Client: What chemical problem does this site on the DUF5405 domain-containing protein pose for an antibody Fv?

The target sequence is: MKIDIGNYRIISDERQFIIQSIGYVTESKVTKKENIGKEKTKNLAYYTSFKNALKYLANKIVLDNDDIKIIMDKLNELERKIDNMEGKHYGRK

The starting Fv is: VH: QITLKESGPTLVKPTQTLTLTCTVSGFSLTKHNVHWIRQPPGKALEWLGVIYFDGAADYNAAFMSRLTITKDNSKNQVVLTMNNMDPVDTATYYCARGIGDGTTFHYWGQGTLVTVSS VL: DIQMTQSPSSLSASVGDRVTITCKASQDIQESLAWYQQKPGKAPKLLIYDAYKRHTGVPDRFSGSGYGTDFTFTISSLQPEDIATYFCQQDKSMPYTFGQGTKLEIK

This is the structural model for those sequences.
Amino acid sequence: MKIDIGNYRIISDERQFIIQSIGYVTESKVTKKENIGKEKTKNLAYYTSFKNALKYLANKIVLDNDDIKIIMDKLNELERKIDNMEGKHYGRK
Amino acid sequence: QITLKESGPTLVKPTQTLTLTCTVSGFSLTKHNVHWIRQPPGKALEWLGVIYFDGAADYNAAFMSRLTITKDNSKNQVVLTMNNMDPVDTATYYCARGIGDGTTFHYWGQGTLVTVSS
Amino acid sequence: DIQMTQSPSSLSASVGDRVTITCKASQDIQESLAWYQQKPGKAPKLLIYDAYKRHTGVPDRFSGSGYGTDFTFTISSLQPEDIATYFCQQDKSMPYTFGQGTKLEIK
Repeated sequence: MKIDIGNYRIISDERQFIIQSIGYVTESKVTKKENIGKEKTKNLAYYTSFKNALKYLANKIVLDNDDIKIIMDKLNELERKIDNMEGKHYGRK
Repeated sequence: QITLKESGPTLVKPTQTLTLTCTVSGFSLTKHNVHWIRQPPGKALEWLGVIYFDGAADYNAAFMSRLTITKDNSKNQVVLTMNNMDPVDTATYYCARGIGDGTTFHYWGQGTLVTVSS
Repeated sequence: DIQMTQSPSSLSASVGDRVTITCKASQDIQESLAWYQQKPGKAPKLLIYDAYKRHTGVPDRFSGSGYGTDFTFTISSLQPEDIATYFCQQDKSMPYTFGQGTKLEIK
């Protein structure tokens, strides 16, 4: 399972949910050209419950942004992605 | 100005419980994570754990059975509790914070040396 | 856990010399590698993060490079105030782990 919002991702393994930051390798005088554009991730937090992982991410969205419209847009995107995971087999809104 | 400062006992007997307090200033514990890291004399730093802005914590598995990190947001205090101290736990203990909520540490306390001896 | 192996353990150099320290991770950490300076009795000071990015206020003589498992830290022209222990840290995943350090002395 994988949910991306902004620079953050929730992934799961067998028993836990991992919050990652997402970035990309950029050009520098020491960067090999073959690596430019590759996705890079760091593991930030580990939760045994999806709800707690979502709360962490939702709190990050609120804390990282000063504009209430941006916060609401990102929270609505997160909610839509959750709804698509839950409802894709039920045919509801 | 962001600061962190460790306080607590400097001498602990084997088997006793260590309690250290990290007092922070210049930022809110409801918005930033705080880490505990120790350094045995002449040895590498060891990451102990983190308390997150939301009050959850993660620990290095090597210490997890005897380590607890808690905080009081209103007092700007993060508390490390480590049970069953042993002479090998003699180290300088630091609290630290990353840039933003990053995991490379720019803000460090001055450290406090804890000696565990009989 | 990701092991960080640093070399050399110590070195001695003259003012103006180019100094190189290496750090090797036991598994791929991409660019998730930092370098610190620590002087006796002081807390570590962050110099480099994400393998090559200098933290604000760090002099240009300090640089880093690497990707994957092999990383290099360089001081292009050693200054007297650079006497310290230098060490790497991976921040790819918990537990975050540190190299044993390289003690740098000036002749």

Consultant: The site mixes three kinds of chemistry. Lysine-rich strands present positive charge, exposed backbone offers hydrogen bonds, and tyrosines beside a helix offer a more hydrophobic surface. A binder has to make up for the water it strips from the polar groups while fitting the nonpolar ones. All structures and binding effects here come from computational prediction, with no laboratory measurement behind them. Numbering is sequential along each chain and follows no antibody scheme.

Client: As a first step, is binding impaired by heavy D54Y?

Consultant: No, it's predicted to be preserved. Heavy Asp54, in CDR-H2, hydrogen-bonds to target Tyr47. Tyrosine keeps that bond and lays its ring against target Tyr47 and Tyr56. Elsewhere, heavy Asp101 settles against target Lys60, but heavy Ala56 loses touch with target Tyr47. The gains and the loss may cancel, and the starting design remains the incumbent, the best so far.

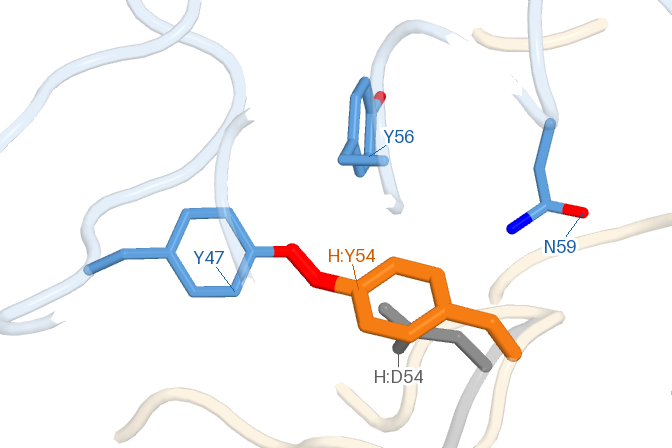
Heavy D54Y is shown near target Tyr47, Tyr56 and Asn59, with the old side chain gray, the new one orange and target residues blue. Only one of the repeated predictions is pictured each time, with dashes for its possible hydrogen bonds; the text counts only contacts that most of the models share.

Client: After light K92T, does the binder attach better than before?

Consultant: No, it's predicted to attach less well. Light Lys92, in CDR-L3, hydrogen-bonds to the side chain and backbone of target Thr41, while its own backbone pairs with that of target Asn43. With threonine, the model cannot place the binder reliably. A short, branched side chain may lack the reach for the bonds to target Thr41.

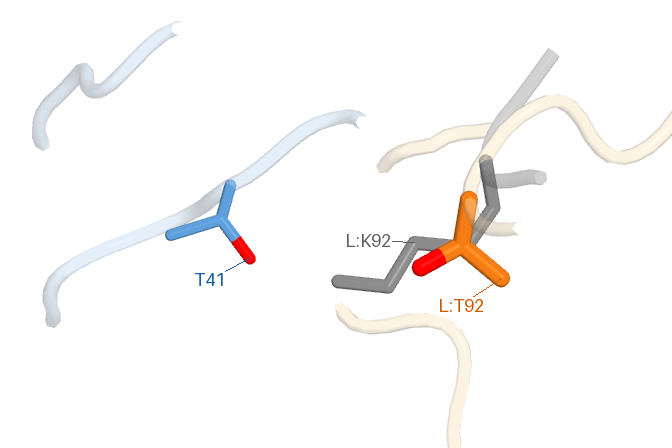
Light K92T is shown beside target Thr41.

Client: Does the light S32T variant enhance binding?

Consultant: No, it reduces predicted binding. Light Ser32, in CDR-L1, rests against target Lys42. Threonine keeps the hydroxyl and adds only a methyl group, yet the modelled complex is too uncertain to read contacts from. My inference is that there is little spare room beside that lysine.

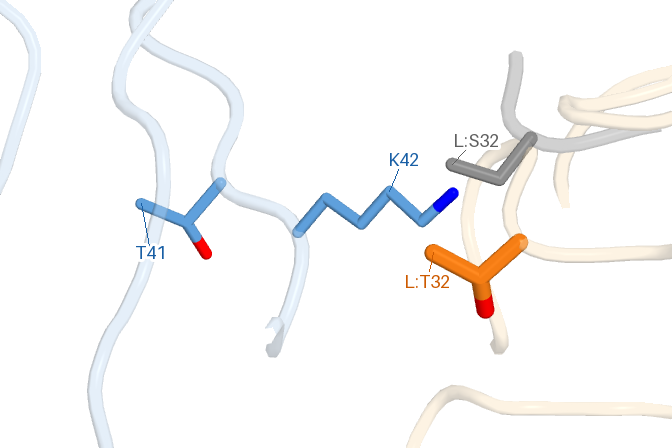
Light S32T is shown with target Thr41 and Lys42.

Client: Would light Q30Y outcompete the incumbent for the target?

Consultant: No, I'd expect it to lose. Light Gln30, in CDR-L1, hydrogen-bonds to the backbone of target Glu39 and Thr41 and lies along target Lys40. The tyrosine variant yields no dependable arrangement. Glutamine's flexible amide can both donate and accept bonds along a strand, in a geometry that a rigid ring probably cannot copy.

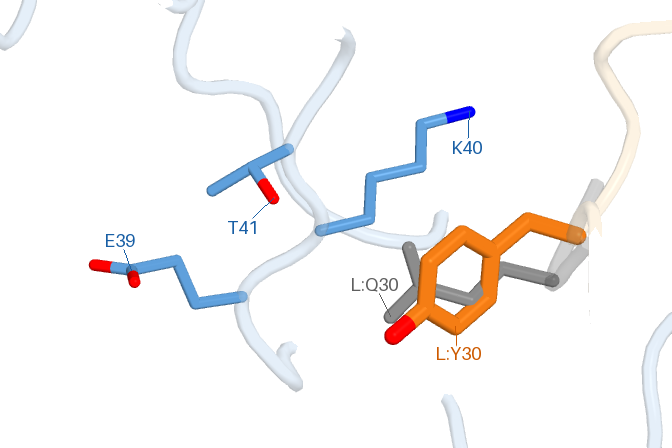
Light Q30Y is shown with target Glu39, Lys40 and Thr41.

Client: Would you keep light D91W or drop it?

Consultant: Drop it; predicted binding suffers. Light Asp91, in CDR-L3, sits against target Lys42 and forms a salt bridge with it. Where the tryptophan variant sits is unclear. The swap removes the lysine's charge partner and adds considerable bulk, and either could be responsible.

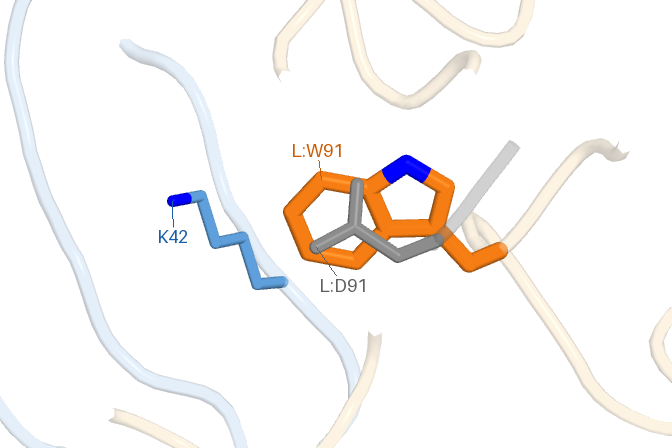
Light D91W is shown beside target Lys42.

Client: Would light S93D bind better or worse than the incumbent?

Consultant: Far better, by the prediction. Light Ser93, in CDR-L3, simply leans on target Asn43. Aspartate keeps that contact and adds hydrogen bonds to target Asn43 and Tyr46, while heavy Asp101 comes to rest against target Lys60. A carboxylate is a good acceptor for amide and phenol donors, and it plausibly reaches partners that serine cannot. This variant becomes the incumbent.

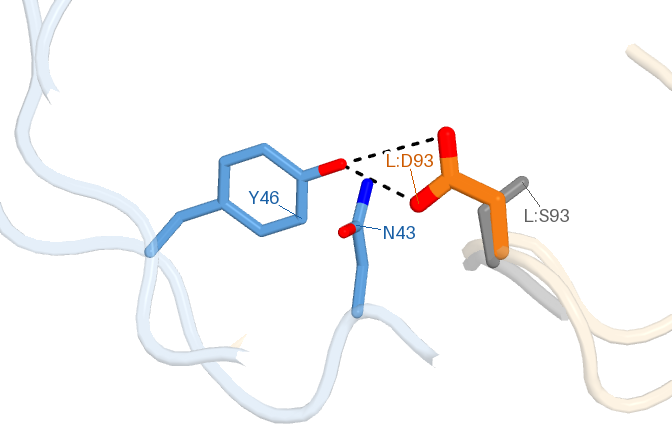
Light S93D is shown with target Asn43 and Tyr46.

Client: On that background, is binding impaired by heavy D101Y?

Consultant: Yes, it's predicted to be impaired. In the incumbent, heavy Asp101 of CDR-H3 hydrogen-bonds to target Tyr8 and lies against target Lys60, forming a salt bridge. Tyrosine still touches the lysine but makes neither polar interaction. Contact alone seems a poor substitute for complementary charge here, so the aspartate stays.

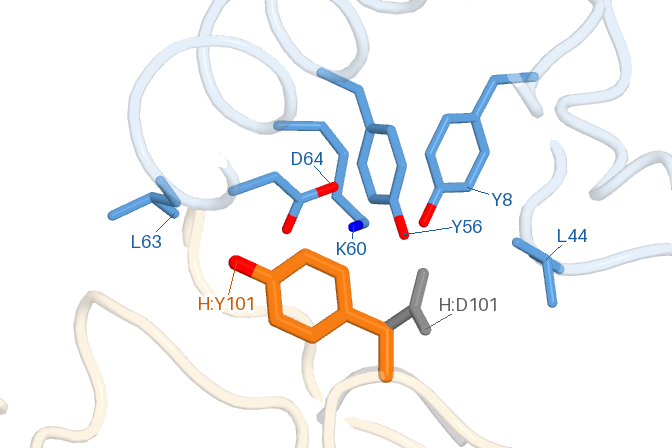
Heavy D101Y is shown among target Tyr8, Leu44, Tyr56, Lys60, Leu63 and Asp64.

Client: Does the binder attach better after heavy F53N?

Consultant: No, it's expected to attach far less well. Heavy Phe53, in CDR-H2, spreads across Tyr56, Asn59, Lys60 and Leu63 on the target helix. Asparagine only grazes target Tyr56 and Leu63, and heavy Asp101 loses its bond to target Tyr8. A polar amide probably suits this largely nonpolar patch poorly, having no good partner to replace water.

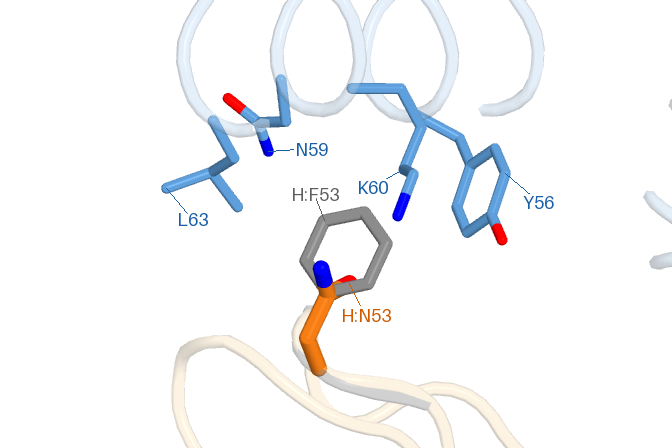
Heavy F53N is shown with target Tyr56, Asn59, Lys60 and Leu63.

Client: Does the heavy A56H swap enhance binding?

Consultant: Yes, it enhances modelled binding. Heavy Ala56, in CDR-H2, touches target Tyr47. Histidine preserves that contact and adds a hydrogen bond to the backbone of target Tyr46, which a methyl side chain cannot offer. Across the interface, light Tyr52 gains a bond to target Thr26. Adding bonds without giving up contact is the likely benefit, and heavy His56 joins light Asp93 in the incumbent.

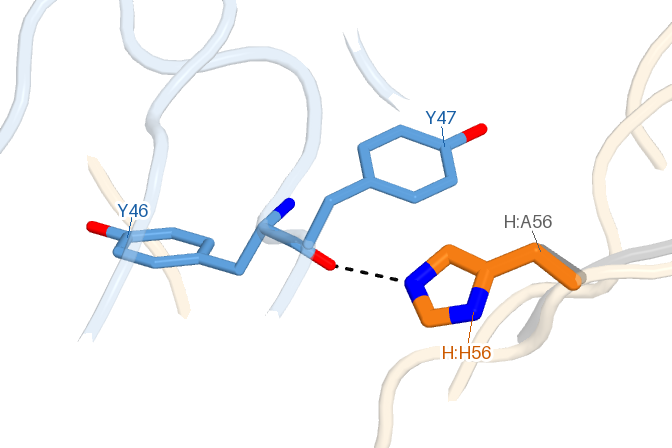
Heavy A56H is shown with target Tyr46 and Tyr47.

Client: Would light K92H outcompete that incumbent?

Consultant: No, the prediction suggests it would lose. Like lysine, histidine at this CDR-L3 position bonds to the backbone of target Thr41 and Asn43. However, the bond to the side chain of target Thr41 disappears, and light Gln30 lets go of the backbone of target Glu39. Since threonine also fares worse, lysine's long, flexible arm and terminal donor appear to matter.

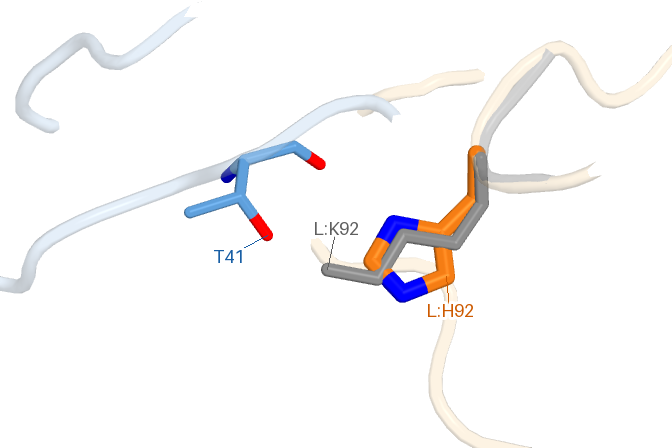
Light K92H is shown beside target Thr41.

Client: Is light S32D one to keep or drop?

Consultant: Drop it; computed binding suffers badly. Where serine in CDR-L1 fits against target Lys42, aspartate makes only glancing contact with target Thr41 and Lys42. Light Gln30 also loses its bond to the backbone of target Thr41. An acid near a lysine sounds attractive, but no salt bridge forms. Together with the threonine result, this suggests a tight spot that favors serine's small size.

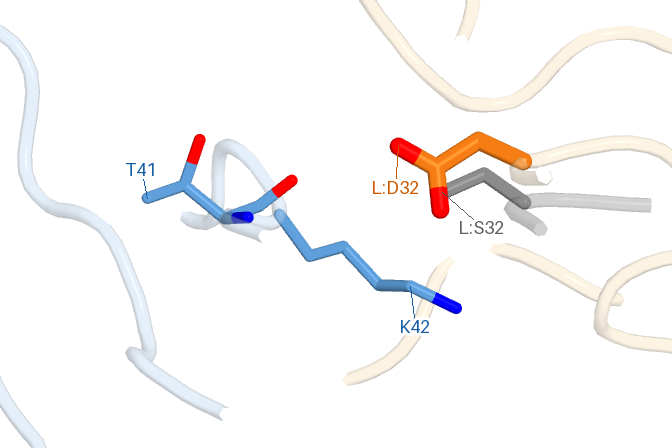
Light S32D is shown with target Thr41 and Lys42.

Client: Would heavy D58N bind better or worse than the incumbent?

Consultant: Better, according to the model. Heavy Asp58, in CDR-H2, lies against target Tyr46 and hydrogen-bonds to its backbone. Asparagine does the same, so the contacts don't explain the gain. Possibly a neutral amide costs less to withdraw from water than a carboxylate of similar shape. Heavy Asn58 is carried forward with heavy His56 and light Asp93.

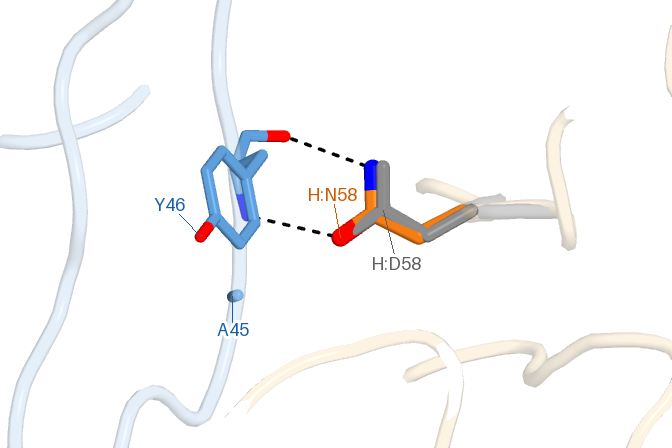
Heavy D58N is shown with target Ala45 and Tyr46.

Client: If the next step is heavy T30S, is binding impaired?

Consultant: No, it's expected to be preserved. Heavy Thr30, in CDR-H1, only brushes target Leu63, and serine makes no consistent contact with the target. Removing a methyl at the rim of the interface apparently matters little. The incumbent stands.

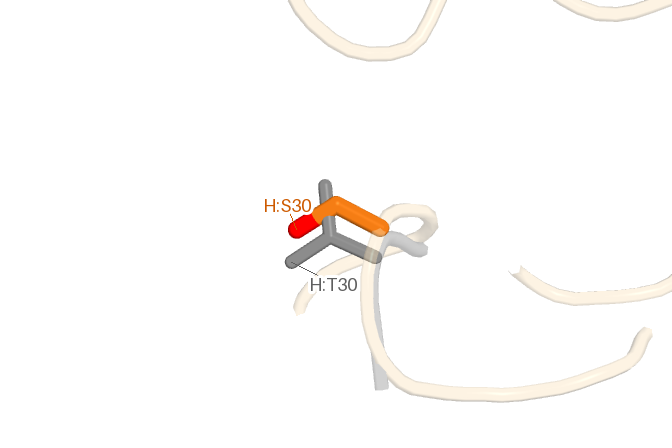
Heavy T30S is shown with no target residue near enough to draw.

Client: Could you say whether the binder attaches better after heavy Y52W?

Consultant: It's predicted to attach about as before. Heavy Tyr52, in CDR-H2, hydrogen-bonds to the backbone of target Leu44 and nestles against target Leu44, Ala45 and Tyr56. Tryptophan retains contact with the leucine and alanine but gives up the bond and target Tyr56. Its broader ring may compensate, though the contacts don't establish that. Tyrosine stays.

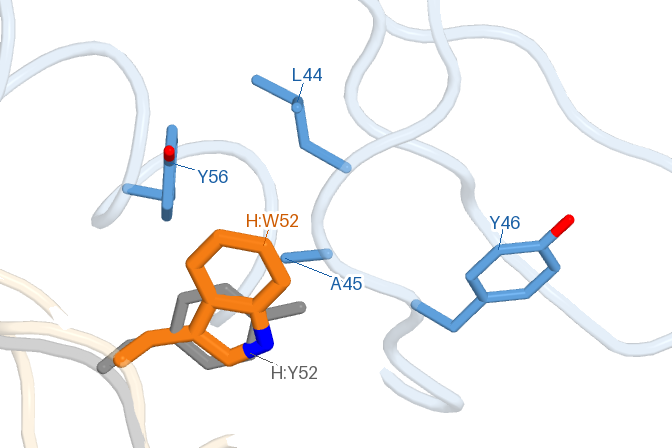
Heavy Y52W is shown with target Leu44, Ala45, Tyr46 and Tyr56.

Client: Does light D50Q enhance binding?

Consultant: No, predicted binding is essentially unaltered. Light Asp50, in CDR-L2, forms a salt bridge with target Lys42, whereas glutamine hydrogen-bonds to target Lys40. Heavy Asp101 trades its salt bridge with target Lys60 for close contact and a bridge with target Lys42, and gains a bond to target Ser21. Light Asp91 loses its snug contact with target Lys42. That lysine thus finds a replacement charge partner, which may explain the even result. The swap isn't carried forward.

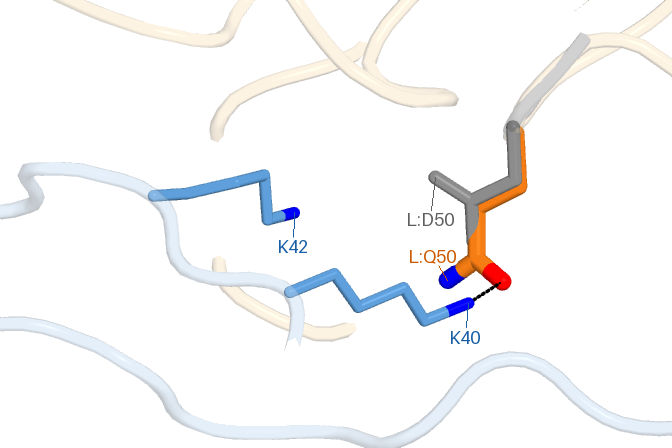
Light D50Q is shown with target Lys40 and Lys42.

Client: Would heavy F53V outcompete the incumbent?

Consultant: Plausibly not; they look evenly matched in the prediction. Valine gives up the CDR-H2 phenylalanine's broad contact with target Tyr56, Asn59, Lys60 and Leu63, and merely skims the asparagine. The contacts don't explain why that is tolerated. It does suggest that the large loss with heavy F53N owes more to introducing a polar group than to removing the ring. Phenylalanine remains.

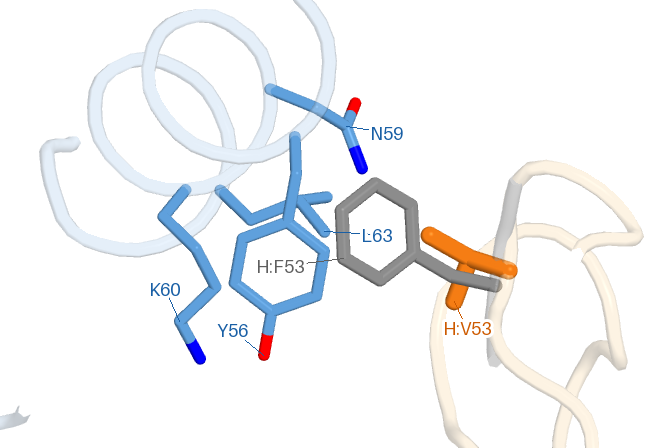
Heavy F53V is shown with target Tyr56, Asn59, Lys60 and Leu63.

Client: Would you keep or drop heavy D54E?

Consultant: Either way; computed binding hardly shifts. Glutamate is a methylene longer than aspartate and still hydrogen-bonds from CDR-H2 to target Tyr47. Aspartate, glutamate and tyrosine all make that bond and fare alike, so this position seems relaxed about size and charge. The incumbent keeps aspartate.

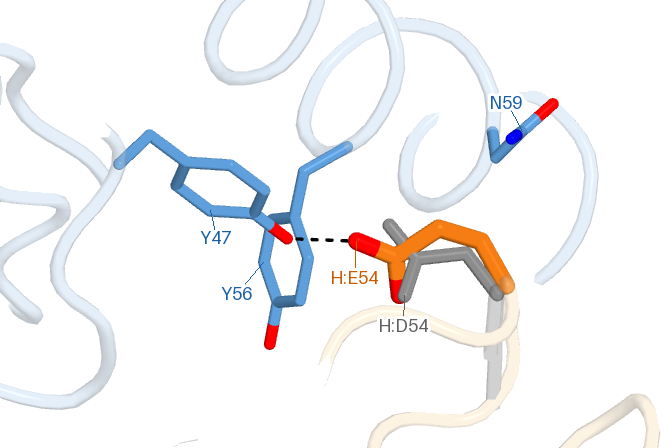
Heavy D54E is shown with target Tyr47, Tyr56 and Asn59.

Client: Would light D91E bind better or worse than the incumbent?

Consultant: Neither; it's predicted to be about the same. Glutamate in CDR-L3 reproduces both aspartate's close contact and its salt bridge with target Lys42. Set against the loss with tryptophan, this suggests that a little extra length is acceptable when the charge is retained. The incumbent is unchanged.

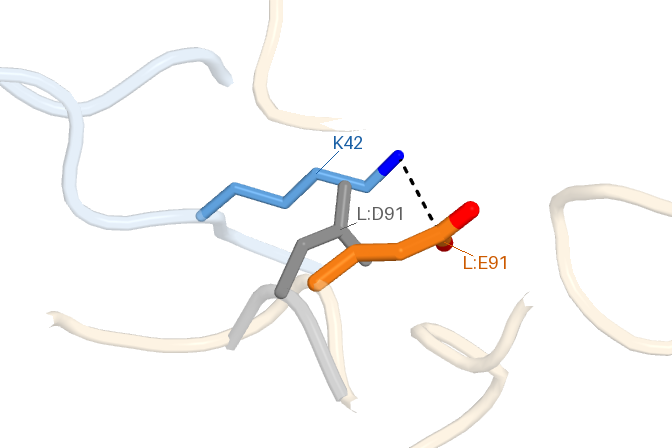
Light D91E is shown beside target Lys42.

Client: Which design comes out best overall?

Consultant: The one carrying heavy A56H/D58N and light S93D. It is predicted to bind far better than the starting Fv, and its interface is modelled with confidence.

Its sequence is: VH: QITLKESGPTLVKPTQTLTLTCTVSGFSLTKHNVHWIRQPPGKALEWLGVIYFDGHANYNAAFMSRLTITKDNSKNQVVLTMNNMDPVDTATYYCARGIGDGTTFHYWGQGTLVTVSS VL: DIQMTQSPSSLSASVGDRVTITCKASQDIQESLAWYQQKPGKAPKLLIYDAYKRHTGVPDRFSGSGYGTDFTFTISSLQPEDIATYFCQQDKDMPYTFGQGTKLEIK

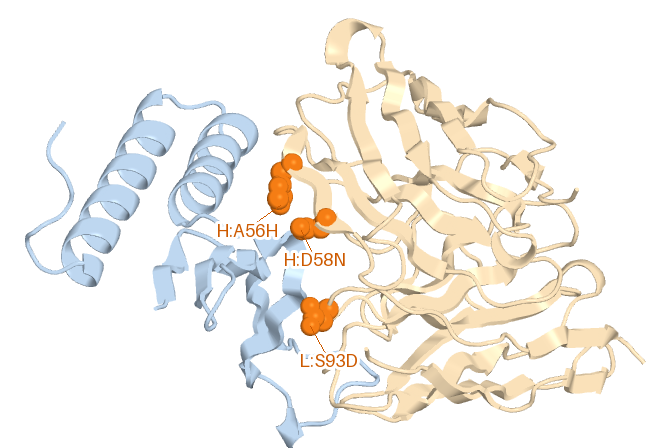
The whole final complex is shown with the target pale blue, the binder pale orange and the side chains that differ from the start as orange spheres.

Client: So what does this target want from a binder?

Consultant: The predictions favor a light chain that closely matches the polar groups of the target strand from Glu39 to Tyr46. That means an amide at light Gln30, a long donor at light Lys92, a small residue at light Ser32, an acid at light position 91 facing target Lys42, and an acceptor at light Asp93 for target Asn43 and Tyr46.

On the heavy chain, they favor His56 and neutral Asn58 bonding to the backbone of target Tyr46, an aromatic at position 52, a nonpolar residue at position 53 facing the helix, and an acid at position 101 near target Lys60. Heavy positions 30 and 54 and light position 50 tolerate the swaps tried, without gain.

The predictions argue against aromatic replacements for light Gln30, light Asp91 or heavy Asp101, against shortening light Lys92 or enlarging light Ser32, and against a polar amide at heavy position 53. Each swap that improves predicted binding keeps the residue's existing contacts and adds or retunes a hydrogen bond to target Tyr46.